Student: The target is the protein ApaG, or possibly one domain of it, and the binder is an antibody Fv.

Target sequence: MNSTTTQGVTVSVSTSYLSEYSSPNQEHFVFAYRIDIRNHSEYTVKLLRRHWHIYDANGVVREVEGEGVVGQQPTLEPGDAHQYVSGCNLKTGIGKMRGTYLMERVADGRTFEVEIPEFTLVVPFRLN

Starting heavy (HC) and light (LC) chains: VH: EVQLVESGGGLVQPGGSLRLSCAASGFSIGDYVIHWVRQAPGKGLEWVAYIDPSDGDISYADSVKGRFTISADTSKNTAYLQMNSLRAEDTAVYYCARSDDDSSPFKLLVYWGQGTLVTVSS VL: DIQMTQSPSSLSASVGDRVTITCRASQSIYFLLAWYQQKPGKAPKLLIYSTDILLSGVPSRFSGSRSGTDFTLTISSLQPEDFATYYCQQNFSSPQTFGQGTKVEIK

Co-folded model of the target and the binder:
């Protein structure tokens, strides 16, 4: 599990490979990631957007940007947490992801970016 | 605000055809997988089809294969379900629904329209 | 296709009761199961996905769990607004099949 804190907001990530959801012979390797976002700051913050960079070992880089996470823009009071699960496919069994969330302080509308810790995506049979 | 509005339902005789529309607002349908799900009166939910407008990936339930065609027009921000050779068992409320995002393989049905009724009866 | 066997088909309960609904997958779907609530005349509403993740705004009295291919939705203390029909859906493979539904009625 990788974890990073930005301005009092902690993002933690864990991953798993979904072998029966994958088709290695067709270059489709599917991974799930679980994310925990905890607000340790004194401010109420709202998650507005996500921005991902997805690196595949074949050298391909993809970017994904959009509103919310899993169709939601959670608002976190001080001490609150939000968890979600999503997924990513690669054409190889090896890659990584990194990115940011755009947050808004509800009281004054100021925005800031929260770092998502970089994490690797590796099929179990390639761990060595 | 994300909204999905279905239209095109109505009464049709067996063997007939209808085209359902799913007009989207608050997002671009080119960025999300769009599903059709139906519910016969007094019955449960049945997934019908999806389209990923970004790459044209399409899937159908066995019960509608060869008779139904899903499509999308990103310039009109609208998805369609062309229903041919309709049968009595196709009588249902038809919902369109949007996935959670364009990169997820999980195709969660987060946003739903209010549905449009199709009645197939002599 | 993956069959989702949901039980019971209906149940009667009183406000304050603990309610449990089960859903069994015909094969492994990992944790990729969602729960929906549907009230008469309304579209379904997603409550829980990936077994146990609540959407924002879903009351904490709702929870999900898994044991192998058996999945459970629990309402810890039933409220008047919880009388509805509940569906599970697998999100593992196409077609993303639903269970048959469980109607929760006032006793």
């Amino acid at each position: 599990m990788n974890s990073t804190t930005t301005q009092g907001v902690t993002v933690s990530v864990s991953t798993s490979y979904l072998s029966e959801y994958s088709s290695p012979n067709q270059e489709h390797f599917v991974f799930a990631y679980r994310i925990d976002i905890r607000n340790h700051s004194e401010y109420t913050v709202k998650l507005l957007r996500r921005h991902w960079h997805i690196y595949d070992a074949n050298g391909v880089v993809r970017e994904v940007e959009g509103e919310g996470v899993v169709g939601q823009q959670p608002t976190l009071e001080p001490g609150d947490a939000h968890q979600y699960v999503s997924g990513c496919n690669l054409k190889t069994g090896i890659g990584k992801m990194r990115g940011t969330y755009l947050m808004e302080r509800v009281a004054d509308g100021r925005t800031f970016e929260v770092e998502i810790p970089e994490f690797t995506l590796v099929v179990p049979f390639r761990l060595n | 605000e994300v909204q999905l509005v279905e239209s095109g339902g109505g009464l049709v005789q067996p063997g007939g055809s209808l085209r359902l529309s799913c007009a989207a607002s608050g997002f671009s349908i080119g960025d999300y997988v769009i599903h059709w799900v139906r519910q016969a009166p007094g019955k449960g939910l049945e997934w019908v089809a999806y389209i990923d407008p970004s790459d044209g990936d399409i899937s159908y339930a066995d019960s509608v294969k060869g008779r139904f065609t899903i499509s999308a027009d990103t310039s009109k921000n609208t998805a369609y379900l062309q229903m041919n050779s309709l049968r009595a068992e196709d009588t249902a409320v038809y919902y369109c629904a949007r996935s959670d995002d364009d990169s997820s393989p999980f195709k969660l049905l987060v946003y739903w329209g209010q549905g449009t009724l199709v009645t197939v009866s002599s | 296709d993956i069959q989702m066997t949901q039980s019971p088909s209906s149940l009667s309960a009183s406000v304050g009761d603990r309610v449990t609904i089960t859903c069994r997958a015909s094969q492994s779907i990992y944790f990729l199961l969602a729960w929906y609530q549907q009230k008469p005349g309304k579209a379904p509403k997603l409550l829980i996905y990936s077994t146990d993740i609540l959407l924002s705004g879903v009351p904490s009295r709702f929870s999900g769990s898994r044991s192998g291919t058996d999945f459970t939705l629990t309402i810890s203390s039933l409220q008047p607004e919880d009388f509805a029909t509940y569906y599970c859906q697998q999100n593992f493979s196409s077609p993303q099949t639903f269970g048959q539904g469980t109607k929760v009625e006032i006793k």

Where does the antibody sit?

Tutor: On a surface of strands, including Arg50 and Gln83 to Gly87, together with the Val69 to Gln72 loop and the stretch from Leu18 to Tyr21. Antibody residues carry HC or LC, target residues have no prefix, and numbering is sequential along each chain. Every structure and effect described here comes from a computed model of the interface, not from measurement.

Student: Each variant is compared with the parent, the best design so far. What about HC Ser104Thr + LC Ser50Tyr?

Tutor: The pair is predicted to be very harmful. In the parent, HC Ser104 in CDR-H3 grazes Ser86 and Gly87, and LC Ser50 in CDR-L2 rests on Val85. The variant has no reliable pose. Crowding is plausible, since both side chains grow, but neither can be singled out.

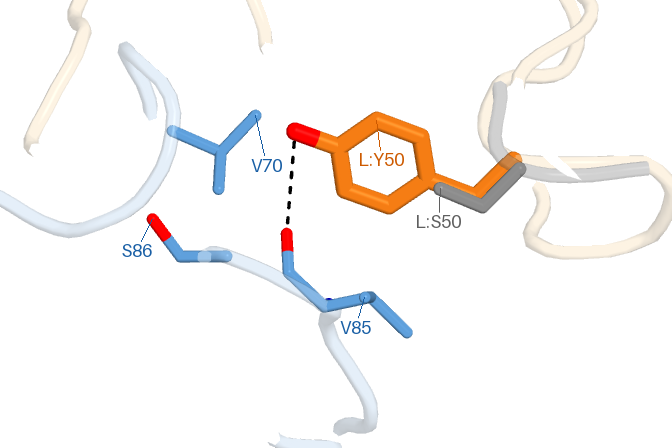
LC Ser50Tyr near Val70, Val85 and Ser86, with the old side chain gray, the new one orange and target residues blue. In every panel, a dashed line is a polar contact in that particular model; the description keeps to bonds found in a majority of the models.

Student: And HC Asp100Pro, in CDR-H3?

Tutor: It is predicted to boost binding, and the variant becomes the parent. Both residues lie against Val70. Proline may suit that nonpolar neighbor better than a carboxylate does, and may stiffen the loop.

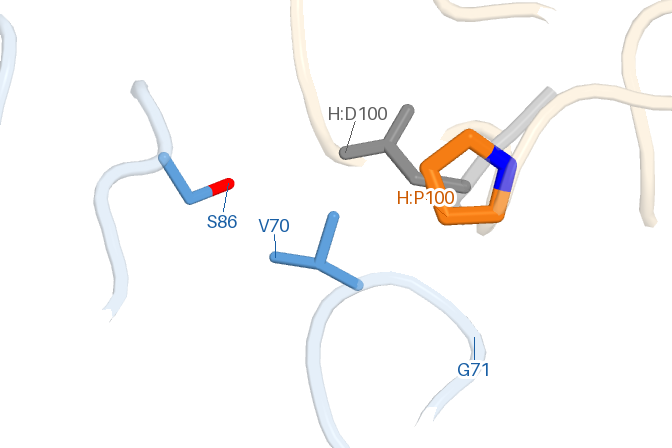
HC Asp100Pro with Val70, Gly71 and Ser86.

Student: How does HC Pro105Ala fare?

Tutor: This is expected to be a weaker binder. Alanine keeps the backbone hydrogen bond to Tyr21 but loses the packing on Gly87, and HC Ser103 leaves Val64. The proline ring probably both fills space and shapes the loop.

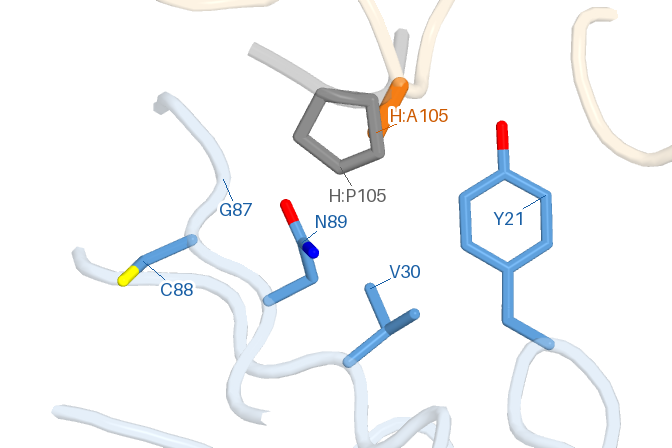
HC Pro105Ala with Tyr21, Val30, Gly87, Cys88 and Asn89.

Student: What does HC Ser104Gly do?

Tutor: It is predicted to be neutral, so the parent stays. The faint touch on Ser86 and Gly87 disappears. HC Asp102 gains a salt bridge to Arg50 while neighboring residues lose contact with Val64 and Gly87, changes that may offset each other.

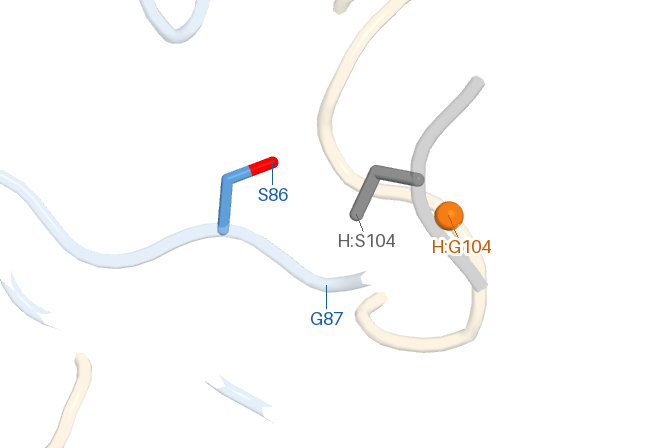
HC Ser104Gly with Ser86 and Gly87.

Student: What about LC Ile53Lys, in CDR-L2?

Tutor: It is computed to be strongly unfavorable. Isoleucine packs against Gln83 and Val85, which lysine hardly reaches. LC Tyr49 and LC Ser50 also leave Val85, and LC Asp52 loses its salt bridge to Arg34. A positive charge probably fits poorly on a greasy patch near an arginine.

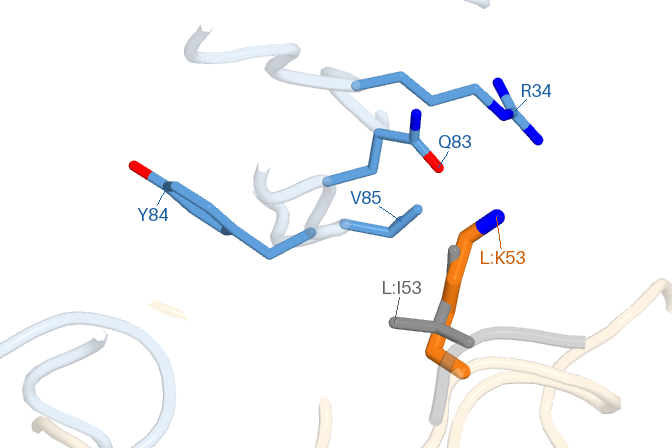
LC Ile53Lys with Arg34, Gln83, Tyr84 and Val85.

Student: And LC Phe31Pro + LC Tyr49Ile?

Tutor: Together they are predicted to diminish binding sharply. LC Phe31 in CDR-L1 covers Leu18, Ala32 and Val85, while LC Tyr49, a framework residue, covers Val70 and Val85. With both rings gone, no dependable pose emerges, and the blame cannot be divided.

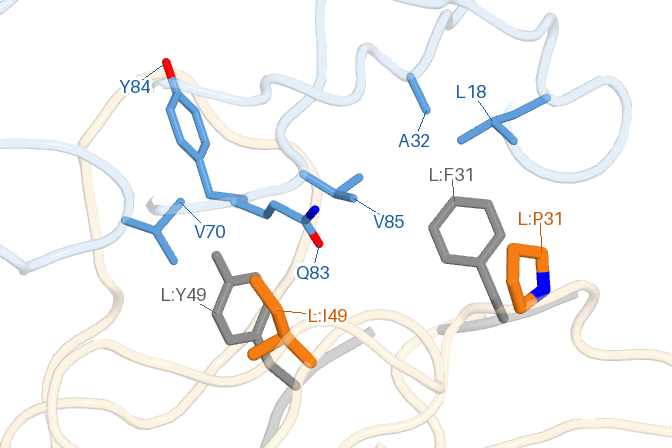
LC Phe31Pro + LC Tyr49Ile with Leu18, Ala32, Val70 and Gln83 to Val85.

Student: How about LC Tyr30Trp + LC Phe31Gln?

Tutor: This pair is predicted to be deleterious. Tryptophan keeps the contact with Leu18 and reaches Ala32, but gives up tyrosine's hydrogen bonds to Ser19 and the Glu20 backbone. Glutamine makes no lasting contact where phenylalanine sat. Either change could be responsible.

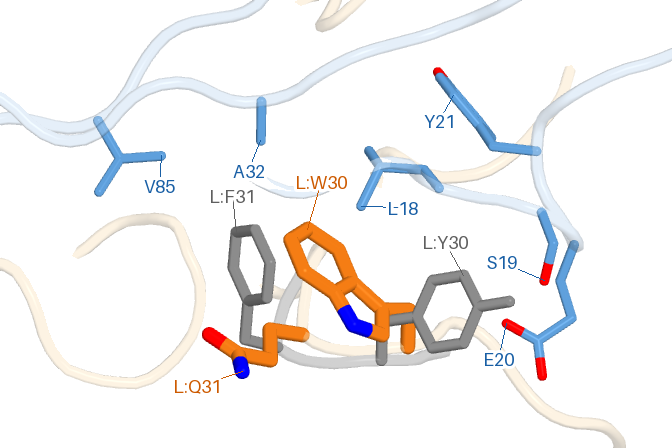
LC Tyr30Trp + LC Phe31Gln with Leu18 to Tyr21, Ala32 and Val85.

Student: What happens with LC Phe31Leu?

Tutor: A much weaker binder is expected. Leucine holds none of the ring's contacts with Leu18, Ala32 and Val85, and LC Tyr30 comes away from Glu20. Being hydrophobic is apparently not enough, and the ring's reach may matter.

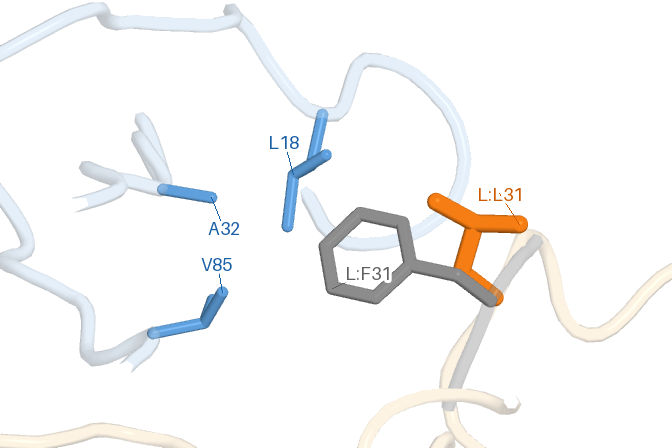
LC Phe31Leu with Leu18, Ala32 and Val85.

Student: And LC Leu32His + LC Tyr49Lys?

Tutor: The combination is predicted to be severely harmful. LC Leu32 packs against Tyr21 in the parent, and LC Tyr49 against Val70 and Val85. The variant cannot be placed with confidence. Both replacements bring polar groups to hydrophobic contacts, which may be the cause.

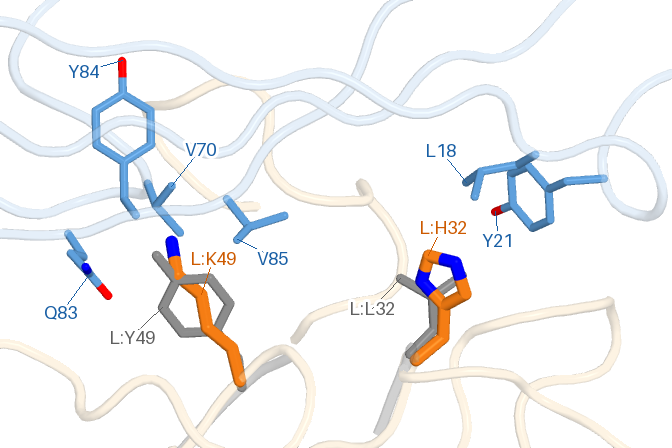
LC Leu32His + LC Tyr49Lys, laid onto the parent's pose, with Leu18, Tyr21, Val70 and Gln83 to Val85.

Student: What about LC Tyr30Glu?

Tutor: It is predicted to be harmless, though no gain, so it is not kept. Glutamate still lies on Leu18 but loses the packing on Glu20 and both hydrogen bonds. That suggests those bonds contribute little.

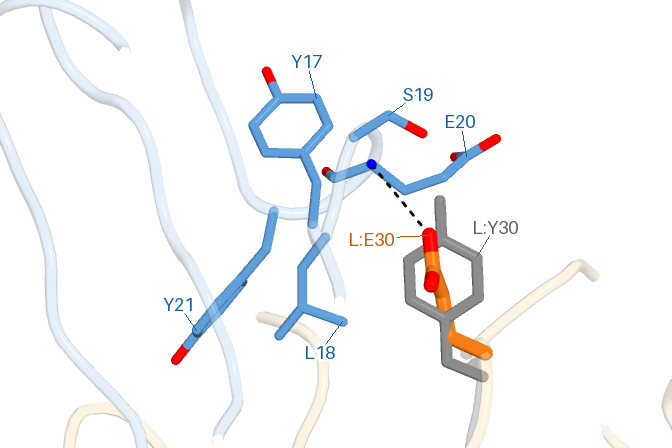
LC Tyr30Glu with Tyr17 to Tyr21.

Student: How does LC Phe31Ile do?

Tutor: It is computed to be unfavorable. Like leucine, isoleucine finds no stable hold on Leu18, Ala32 or Val85, and LC Tyr30 again leaves Glu20. A new hydrogen bond from LC Ser28 to Glu20 might explain why the loss is smaller than with leucine.

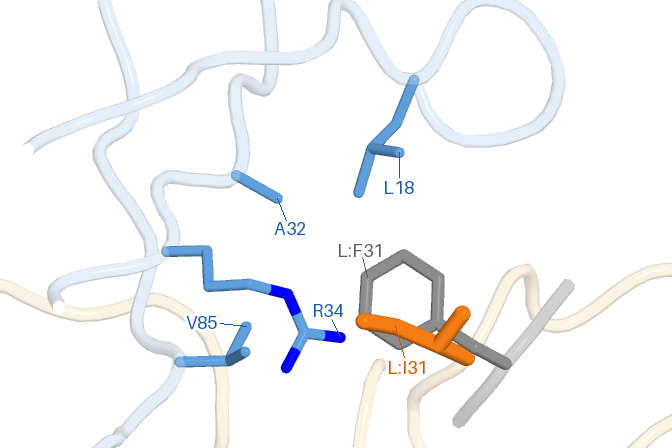
LC Phe31Ile with Leu18, Ala32, Arg34 and Val85.

Student: And HC Val110Thr + LC Tyr49Trp?

Tutor: They are predicted to diminish binding greatly, leaving no trustworthy pose. HC Val110 only brushes Val70 to Gln72, whereas LC Tyr49 sits against Val70 and Val85. Tryptophan may be too bulky there, but its effect is not isolated.

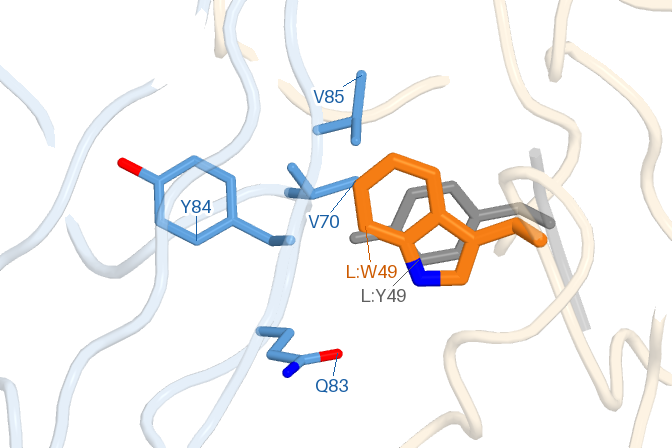
LC Tyr49Trp with Val70, Gln83, Tyr84 and Val85.

Student: What about HC Ser103Asp + HC Leu108Ile?

Tutor: This pair is predicted to be beneficial, and both replacements enter the parent. Aspartate keeps serine's contact with Val64, isoleucine skims Val70 as leucine did, and LC Ser56 gains packing on Gln72. Extra negative charge near Arg50 could help, but neither replacement can take the credit alone.

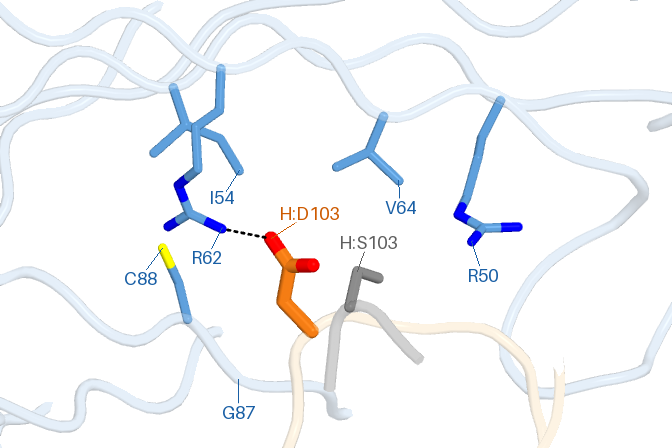
HC Ser103Asp with Arg50, Ile54, Arg62, Val64, Gly87 and Cys88.

Student: And LC Tyr30Ile?

Tutor: A stronger binder is expected, and it becomes the parent. Isoleucine packs on Leu18 and Glu20 without tyrosine's hydrogen bonds. HC Asp101 gains a hydrogen bond to the Val70 backbone and HC Asp102 a salt bridge to Arg50, while some packing on Tyr21, Ala32 and Gln83 is lost. A compact hydrophobic side chain may let the antibody settle differently.

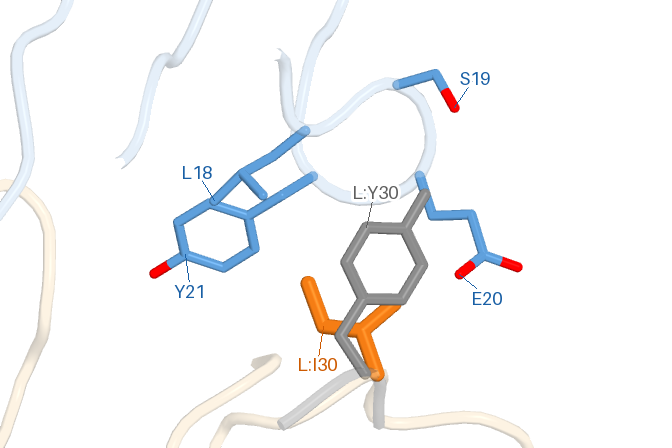
LC Tyr30Ile with Leu18, Ser19, Glu20 and Tyr21.

Student: What does LC Ile30Ser do?

Tutor: It is predicted to be harmful. Serine loses Leu18 and scarcely meets Glu20, and the backbone hydrogen bond to Tyr21 from HC Pro105 gives way to one from LC Asn91. Serine seems too short to reach Leu18, which tyrosine, glutamate and isoleucine all do.

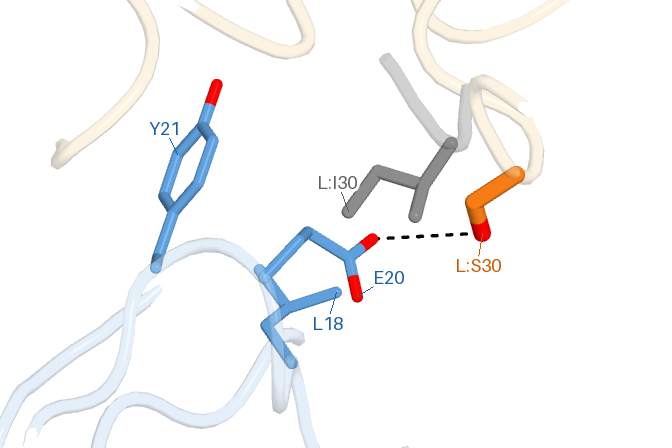
LC Ile30Ser with Leu18, Glu20 and Tyr21.

Student: How about LC Leu55Met, in CDR-L2?

Tutor: It is predicted to be neutral, so leucine stays. Both side chains are nonpolar and similar in size, and both rest on Gln72.

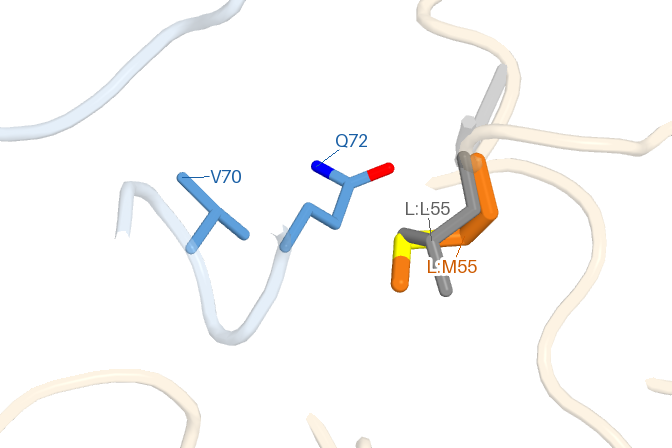
LC Leu55Met with Val70 and Gln72.

Student: And LC Tyr49Val?

Tutor: That is computed to be unfavorable. Tyrosine packs on Val70 and Val85 and hydrogen bonds to the Val85 backbone, while valine is probably too short to do either. HC Asp101 and HC Asp102 also lose their recently gained bonds. Renewed packing by LC Phe31 and LC Ile53 apparently does not compensate.

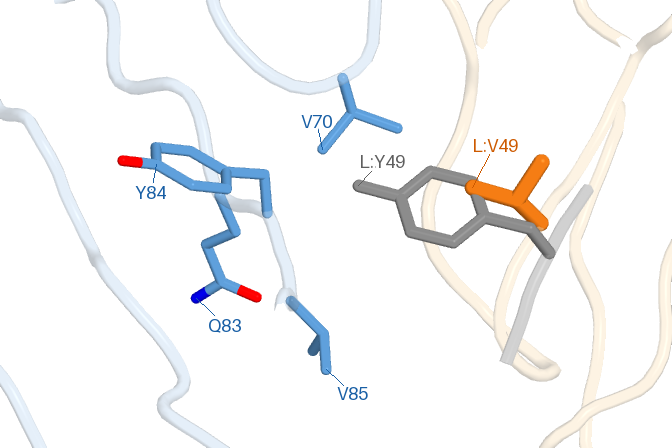
LC Tyr49Val with Val70, Gln83, Tyr84 and Val85.

Student: Which design is best overall?

Tutor: The one carrying HC Asp100Pro + HC Ser103Asp + HC Leu108Ile + LC Tyr30Ile. It is expected to be a much stronger binder than the starting design, and its modelled interface is confident.

Its sequences: VH: EVQLVESGGGLVQPGGSLRLSCAASGFSIGDYVIHWVRQAPGKGLEWVAYIDPSDGDISYADSVKGRFTISADTSKNTAYLQMNSLRAEDTAVYYCARSPDDDSPFKILVYWGQGTLVTVSS VL: DIQMTQSPSSLSASVGDRVTITCRASQSIIFLLAWYQQKPGKAPKLLIYSTDILLSGVPSRFSGSRSGTDFTLTISSLQPEDFATYYCQQNFSSPQTFGQGTKVEIK

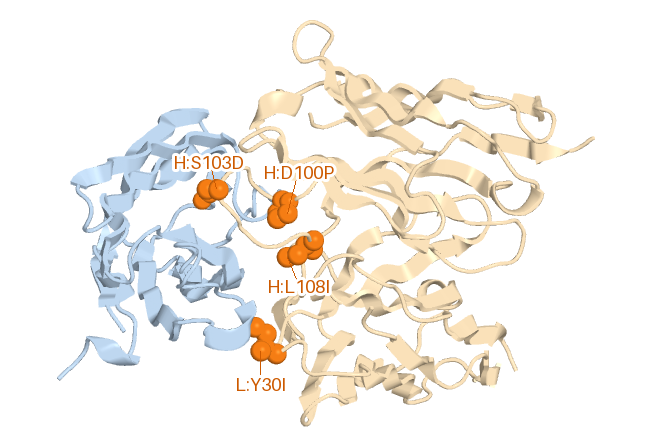
The final complex, with the target pale blue, the binder pale orange and side chains that differ from the start as orange spheres.

Student: So what does this target want from a binder?

Tutor: The predictions favor hydrophobic cover over Leu18, Val70 and Val85. That means phenylalanine at LC 31, tyrosine at LC 49, and isoleucine at LC 30 and LC 53. In CDR-H3, they favor proline at HC 100 against Val70 and at HC 105 against Gly87.

In the final model, the aspartates at HC 101 to 103 all form salt bridges to Arg50, and HC Phe106 packs on Leu18, Tyr21, Ser86 and Gly87, though their individual contributions are untested. HC 104 tolerates glycine and LC 55 tolerates methionine.

The predictions argue against trading the rings at LC 31 or LC 49 for smaller aliphatic side chains, putting lysine at LC 53, or shrinking LC 30 to serine or HC 105 to alanine. Added bulk at LC 49 or LC 50 is also suspect, though that evidence comes only from paired replacements.